Designing a minibinder against a DUF4160 domain-containing protein

The target is a bacterial DUF4160 domain-containing protein.

Target sequence: MPELFREGGLRYFFYANEGSPREPVHVHVRRGREEAKFWLRPLVSLSYNDGLSARELREAGQVVLRERERIERAWNDFFA

Starting binder sequence: DEEKEREELKKFVEKFLENYRELKALYDKGEISKEEFINLMLKRMGLPTDNPQYREMAEFYNMLPPEDAEKMIKAQVQ

Backbone model:
């Protein structure tokens, strides 16, 4: 499970088994047992949330948007 | 290529923001429901209204305070 980075107590990562058939680019965000998934295209947006607060989702969405190019490059490198 | 993709994103974002402003105002006034907001957003964007990912996108921006949503939509092309 490759971790991309951490920020504000949240871990941003991919699951290794998401490449066949390949889903659209996304990133998982976790705090402890709580997890959300964000799509990066066409706009950064929430796929699902399991336990993160509205504030945490807003903050995570903003981080994903800021780091979108980094996340997409990592995605392409990992799932190529 | 990158230039084409960036221009297409810019056009998408401009259209999304325009429709967001109109429909969010109606939603916040209670004139349309959440389901109507989602369906109208996607219809005006020319997107399949029954696609789960696109519906999730519309719902996500509708749940945000308007000022936060607009900031995020505009920042997509930064």
């Amino acid at each position: 499970m490759p971790e991309l980075f951490r920020e504000g107590g949240l871990r941003y990562f991919f699951y290794a088994n998401e490449g066949s058939p390949r889903e659209p680019v996304h990133v998982h965000v976790r705090r402890g047992r709580e997890e959300a998934k964000f799509w990066l295209r066409p706009l950064v947006s929430l796929s699902y949330n399991d336990g993160l607060s509205a504030r945490e989702l807003r903050e995570a969405g903003q981080v994903v948007l800021r780091e979108r190019e980094r996340i997409e490059r990592a995605w392409n490198d990992f799932f190529a | 290529d990158e230039e084409k993709e960036r221009e297409e994103l810019k056009k998408f974002v401009e259209k999304f923001l325009e429709n967001y402003r109109e429909l969010k105002a109606l939603y916040d006034k209670g004139e349309i429901s959440k389901e109507e907001f989602i369906n109208l957003m996607l219809k005006r964007m020319g997107l399949p209204t029954d696609n789960p990912q696109y519906r999730e996108m519309a719902e996500f921006y509708n749940m945000l305070p308007p000022e936060d949503a607009e900031k995020m939509i505009k920042a997509q092309v930064q």

All structures and outcomes described here are computed predictions, unverified by experiment.

1. The first design carries M to Y at position 57 and is predicted to fall far short of the running best, the starting binder, in binding the target. M57, in the binder's third helix, rests against target residues P42, L43 and S45. With tyrosine there, the binder cannot be placed reliably on the target. A rigid ring may not fit where flexible methionine does, and M57 stays.

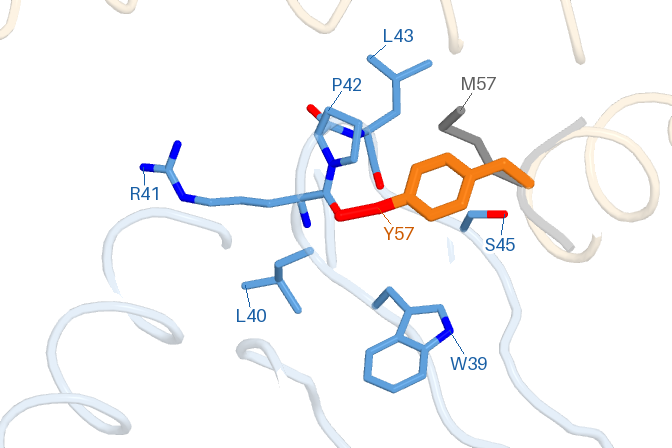
M to Y at position 57, with the old side chain in gray, the new one in orange, and target residues including P42, L43 and S45 in blue. Dashes in these pictures mark polar contacts in a single prediction; some don't hold up in repeat predictions, and the text doesn't count them.

2. Relative to the running best, the design with Q to W at position 53 is predicted to bind worse. Q53, also in the third helix, lies against the target's W39 and hydrogen bonds to the backbone of its R41. Tryptophan keeps the W39 contact and reaches the target's P24, but loses the bond. The large ring may be awkward to accommodate here, though the contacts do not settle the cause. Q53 is kept.

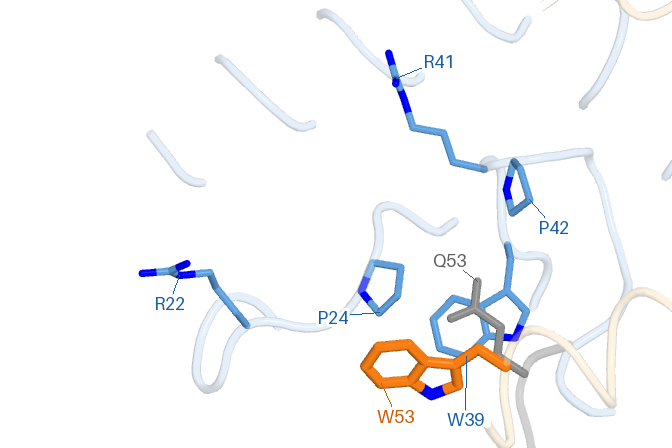
Q to W at position 53, with target residues P24, W39 and R41.

3. The mutant with F to V at position 60 is expected to bind the target far less tightly than the running best. From the third helix, F60 spreads its ring across target residues F38, S45 and L46, whereas valine only grazes L46. Elsewhere, the binder's Q76 gains contact with the target's V44, and its E2 comes near the like-charged target residue E69. Lost packing is the likeliest cause, and the change is dropped.

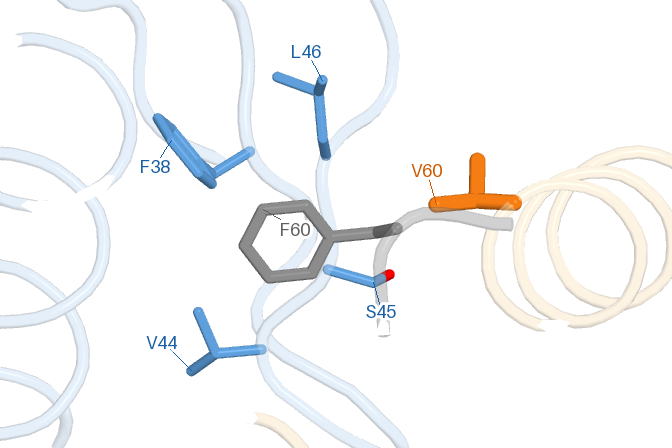
F to V at position 60, with target residues F38, S45 and L46.

4. With F to M at position 16 in place, predicted binding is far weaker than for the running best. F16, in the binder's first helix, touches the target's L43, and so does methionine, so the contacts do not explain the loss. Perhaps the ring supplies a shape or rigidity that supports this part of the binder. F16 stays.

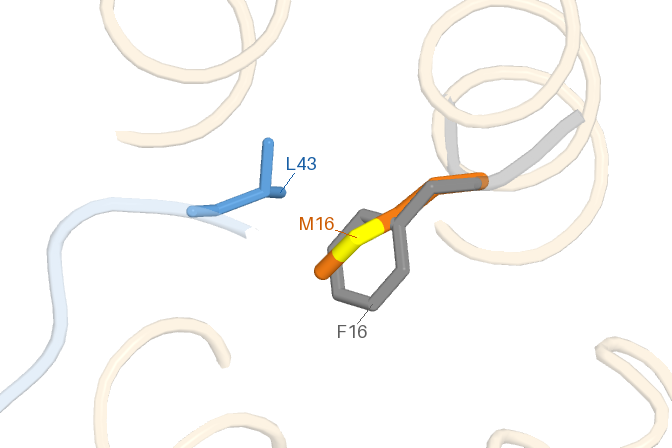
F to M at position 16, with target residue L43.

5. Q to N at position 76 is worth a look, because it improves predicted binding. Q76, in the binder's fourth helix, sits against the target's L43 and L65 and hydrogen bonds to its V44 backbone and to its R68. Asparagine keeps all of this and adds a bond from its own backbone to R68. The shorter amide plausibly lets the helix settle more snugly. This design becomes the running best.

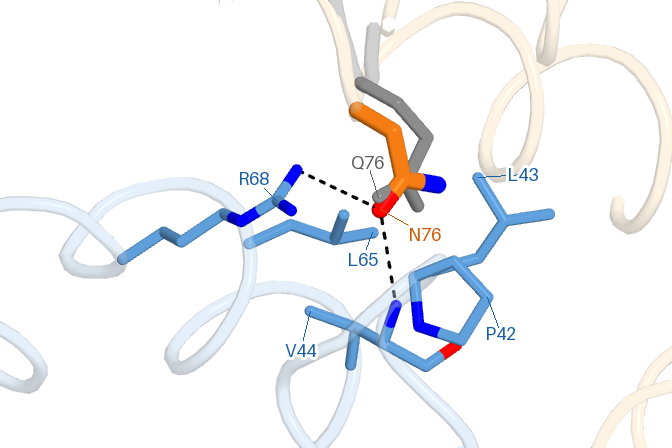
Q to N at position 76, with target residues L43, V44, L65 and R68.

6. Here the binder carries Q to E at position 53, which is predicted to roughly match the running best in binding the target. Q53 now touches the target's P24 as well as W39, and still bonds to the R41 backbone. Glutamate, similar in size but charged, keeps only the W39 contact, which suggests that the others contribute little on balance. The change is not carried forward.

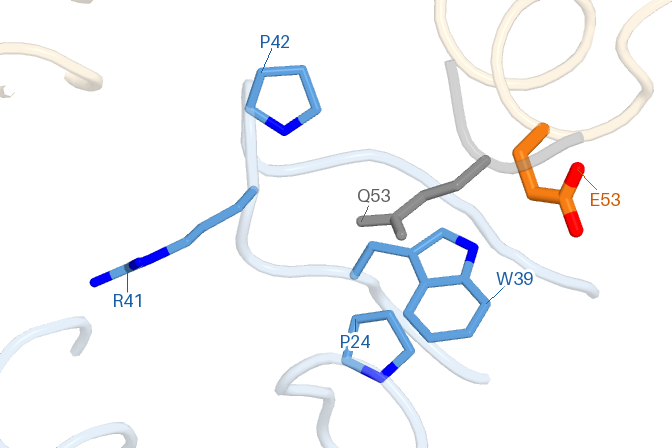
Q to E at position 53, with target residues P24, W39 and R41.

7. Relative to the running best, the design with F to W at position 60 is predicted to bind better. Tryptophan preserves phenylalanine's contacts with target residues F38, S45 and L46 and extends to L57, on a target helix. The larger ring system appears to cover more nonpolar surface, spanning the target's strands and that helix. This design, with both W60 and N76, becomes the running best.

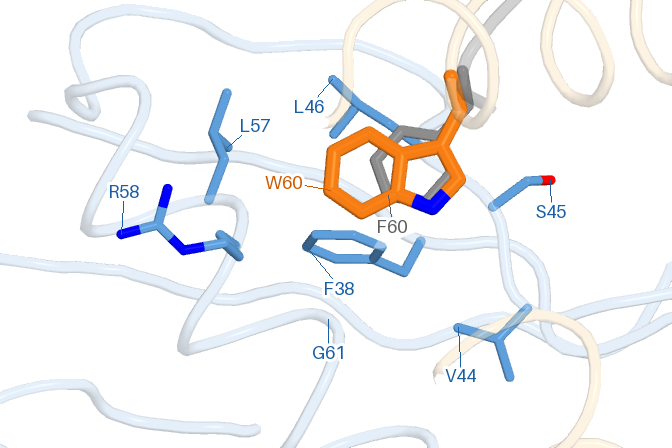
F to W at position 60, with target residues F38, S45, L46 and L57.

8. The mutant with F to H at position 12 is expected to bind the target less tightly than the running best. F12, in the binder's first helix, presses on P42 and L43 in a target loop, and histidine only brushes them. A smaller, more polar ring is probably a poorer partner for these nonpolar side chains. F12 stays.

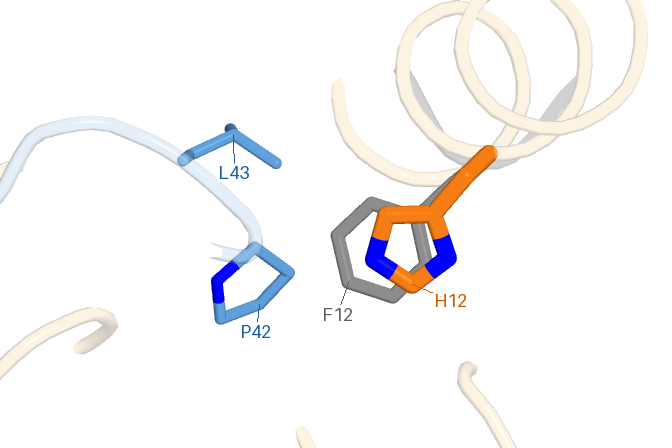
F to H at position 12, with target residues P42 and L43.

9. With D to E at position 68 in place, predicted binding is about the same as for the running best. D68, in the binder's fourth helix, forms a salt bridge with the target's R58. The longer glutamate keeps the bridge and adds a hydrogen bond to the target's Q62. Such a bond may gain little because it replaces bonds to water and restrains a flexible side chain. D68 is kept.

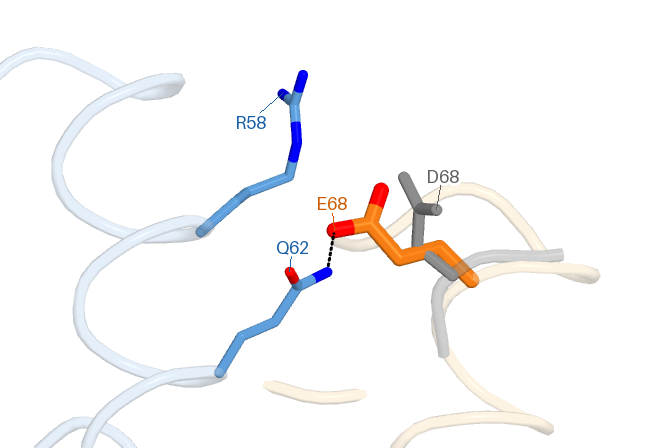
D to E at position 68, with target residues R58 and Q62.

10. N to G at position 76 is worth a look, because it severely impairs predicted binding. N76 nestles against the target's L43 and L65 and bonds to its V44 backbone and R68, while glycine merely skims L43 and R68. The binder's D68 also loses its salt bridge. The backbones of binder residues A75 and Q78 pick up bonds to R68, and the binder's M72 meets V44, but these apparently cannot replace the amide side chain. N76 stays.

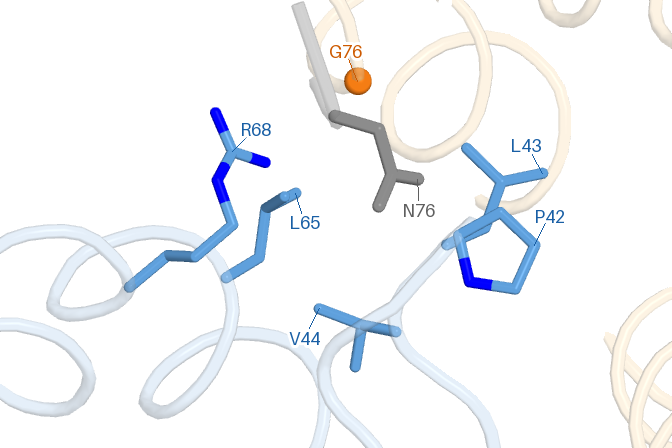
N to G at position 76, with target residues L43, V44, L65 and R68.

11. This design carries Q to V at position 53 and is expected to bind about as well as the running best. Valine stays against the target's W39 but gives up P24 and the bond to the R41 backbone, and the binder's L64 loses touch with the target's R58. As with glutamate, the bond seems dispensable, which points to bulk as tryptophan's problem in design 2. Q53 remains.

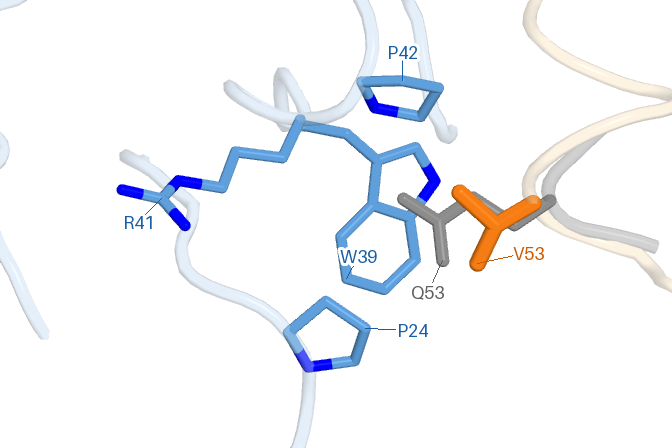
Q to V at position 53, with target residues P24, W39 and R41.

12. Relative to the running best, the design with F to N at position 16 is predicted to bind far worse. Phenylalanine offers the target's L43 a broad nonpolar face, which small, polar asparagine cannot supply. No trustworthy arrangement of the complex emerges for this design, so there are no new contacts to interpret and the explanation rests on chemistry alone. The change is dropped.

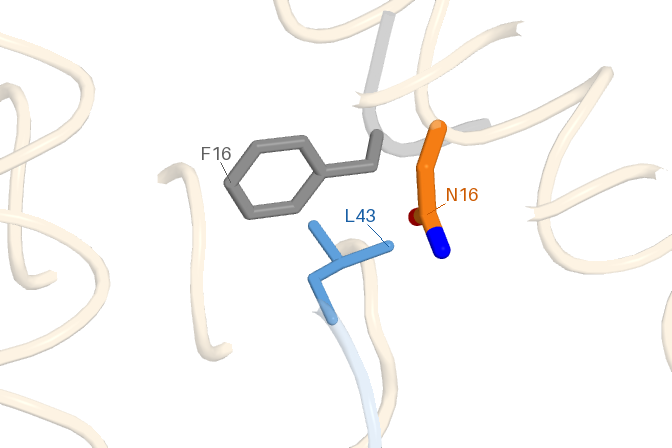
F to N at position 16, with target residue L43.

13. The mutant with F to L at position 16 is expected to bind the target far less tightly than the running best. Leucine is nonpolar but hardly reaches the target's L43, and the binder's M57 loses its own contact with L43. Taken with methionine and asparagine, this suggests that the position needs the size and flat shape of the ring, possibly to hold neighboring side chains in place. F16 stays.

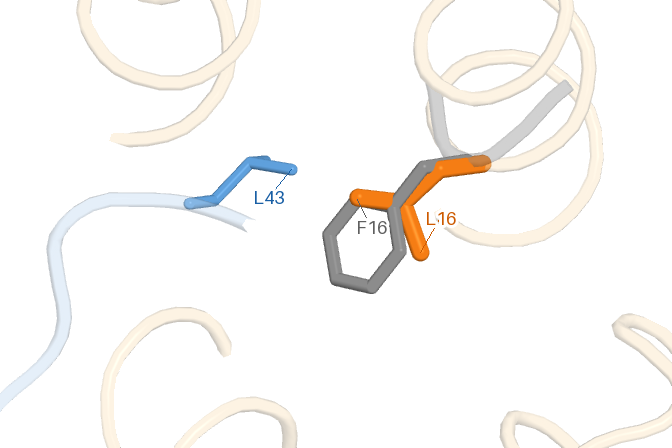
F to L at position 16, with target residue L43.

14. With E to S at position 56 in place, predicted binding is about the same as for the running best. E56, in the binder's third helix, hydrogen bonds to the target's W39 and lies against its S47. Serine trades these for a hydrogen bond to the backbone of the target's L46. One polar contact seems able to stand in for another, with no need for a negative charge. E56 is kept.

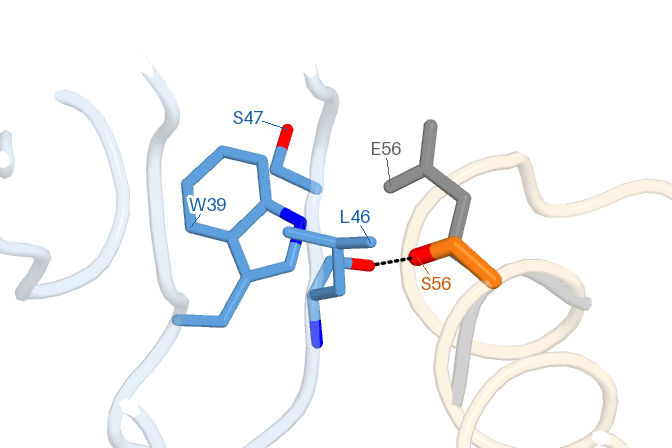
E to S at position 56, with target residues W39, L46 and S47.

15. E to L at position 56 is worth a look, because it impairs predicted binding. Leucine loses the bond to the target's W39 and makes only glancing contact with L46 and S47. The binder's W60 also shifts from the target's L57 to G61. Glutamate and serine each find a hydrogen bond here, so leucine's inability to form one is a plausible cause, perhaps along with the disturbed tryptophan. E56 stays.

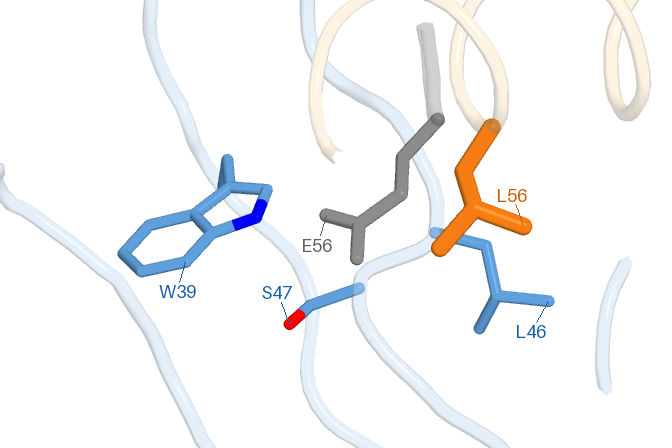
E to L at position 56, with target residues W39, L46 and S47.

16. Here the binder carries W to Y at position 60, which is predicted to roughly match the running best in binding the target. Like tryptophan, tyrosine covers target residues F38, S45, L46 and L57, and it adds a hydrogen bond to the L57 backbone. The binder's M63 also gains contact with the target's A54 and L57. These additions bring no clear benefit, suggesting that either aromatic side chain reaches far enough. W60 is kept.

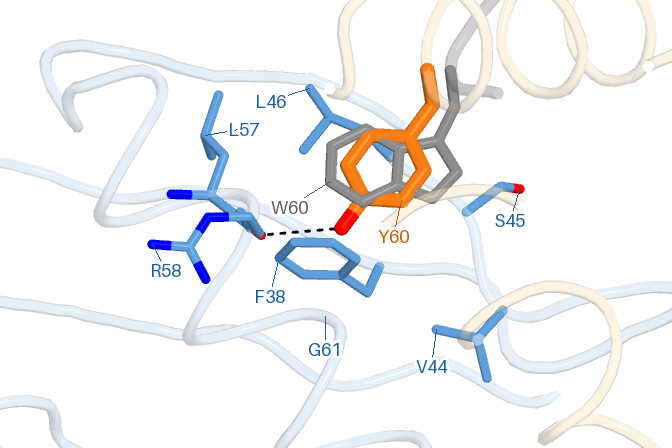
W to Y at position 60, with target residues F38, S45, L46 and L57.

17. Relative to the running best, the design with W to M at position 60 is predicted to bind far worse. Methionine holds on to the target's S45 and L46 but loses F38 and L57. The binder's E56 also parts from the target's S47, and its L64 and D68 lose their interactions with the target's R58, although its L9 newly meets the target's R68. A broad ring may help seat this whole stretch of the binder. W60 stays.

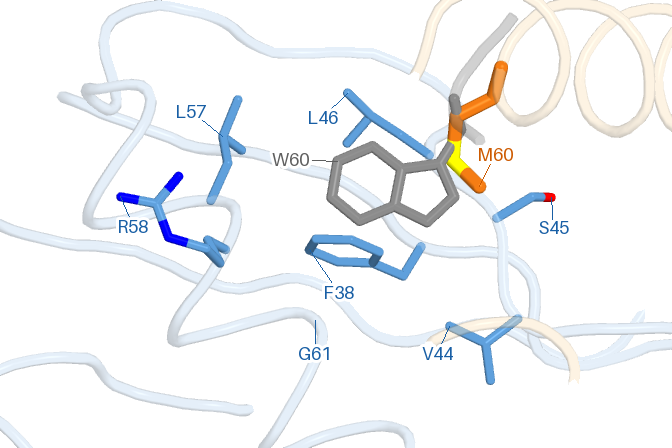
W to M at position 60, with target residues F38, S45, L46, L57 and R58.

18. The mutant with N to W at position 76 is expected to bind the target far less tightly than the running best. Asparagine fits against the target's L43 and L65 while bonding to its V44 backbone and R68. With tryptophan, the binder's placement is too uncertain for contacts to be read. The bulky ring probably has no room at a site that suits a compact amide, and the change is dropped.

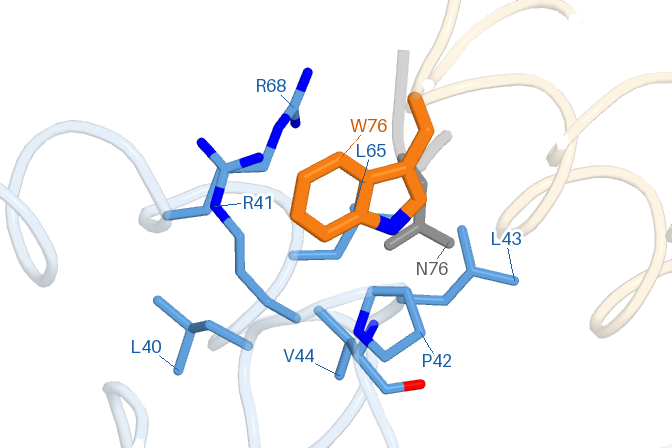
N to W at position 76, with target residues L43, V44, L65 and R68.

19. With N to L at position 76 in place, predicted binding is far weaker than for the running best. Leucine touches target residues L43, L65 and R68, but the hydrogen bonds to the V44 backbone and R68 are gone. The binder's M72 also trades the target's Q62 for V44. Since leucine is close to asparagine in size, this suggests that filling the space is not enough without the polar bonds. N76 stays.

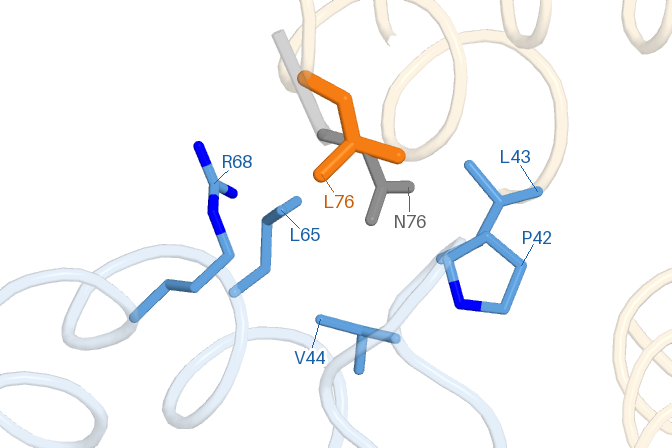
N to L at position 76, with target residues L43, V44, L65 and R68.

The best design overall comes from design 7 and combines Q to N at position 76 with F to W at position 60. It is predicted to bind far better than the starting binder, and its interface is modelled with confidence.

Final binder sequence: DEEKEREELKKFVEKFLENYRELKALYDKGEISKEEFINLMLKRMGLPTDNPQYREMAEWYNMLPPEDAEKMIKANVQ

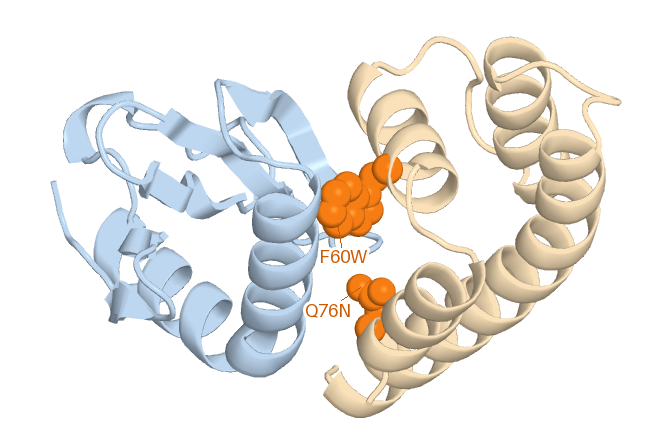
The whole final complex, with the target in pale blue, the binder in pale orange, and the changed side chains W60 and N76 as orange spheres.

The predictions favor a binder that surrounds the target's P42 and L43 loop with well-fitted nonpolar side chains. Binder residues F12, F16 and M57 do this, alongside Y54 and Y61, which are untested. Phenylalanine is preferred over histidine at position 12, and methionine strongly over tyrosine at position 57. At position 16, even nonpolar methionine and leucine are very poor substitutes for phenylalanine.

Binder positions 60 and 76 also appear to carry the interface. Position 60 favors a large aromatic side chain, tryptophan or tyrosine, that reaches from the target's F38, S45 and L46 across to L57. Position 76 favors an amide, asparagine over glutamine, that bonds to the target's V44 backbone while the residue also engages R68.

There is more freedom elsewhere on the binder. Position 53 accepts glutamine, glutamate or valine, position 56 accepts glutamate or serine as a hydrogen bonding partner, and position 68 accepts either acidic residue opposite the target's R58. The predictions argue against bulky rings at positions 53, 57 and 76, against giving up the aromatic rings at 16 and 60, and against removing the side-chain hydrogen bonds at 56 and 76.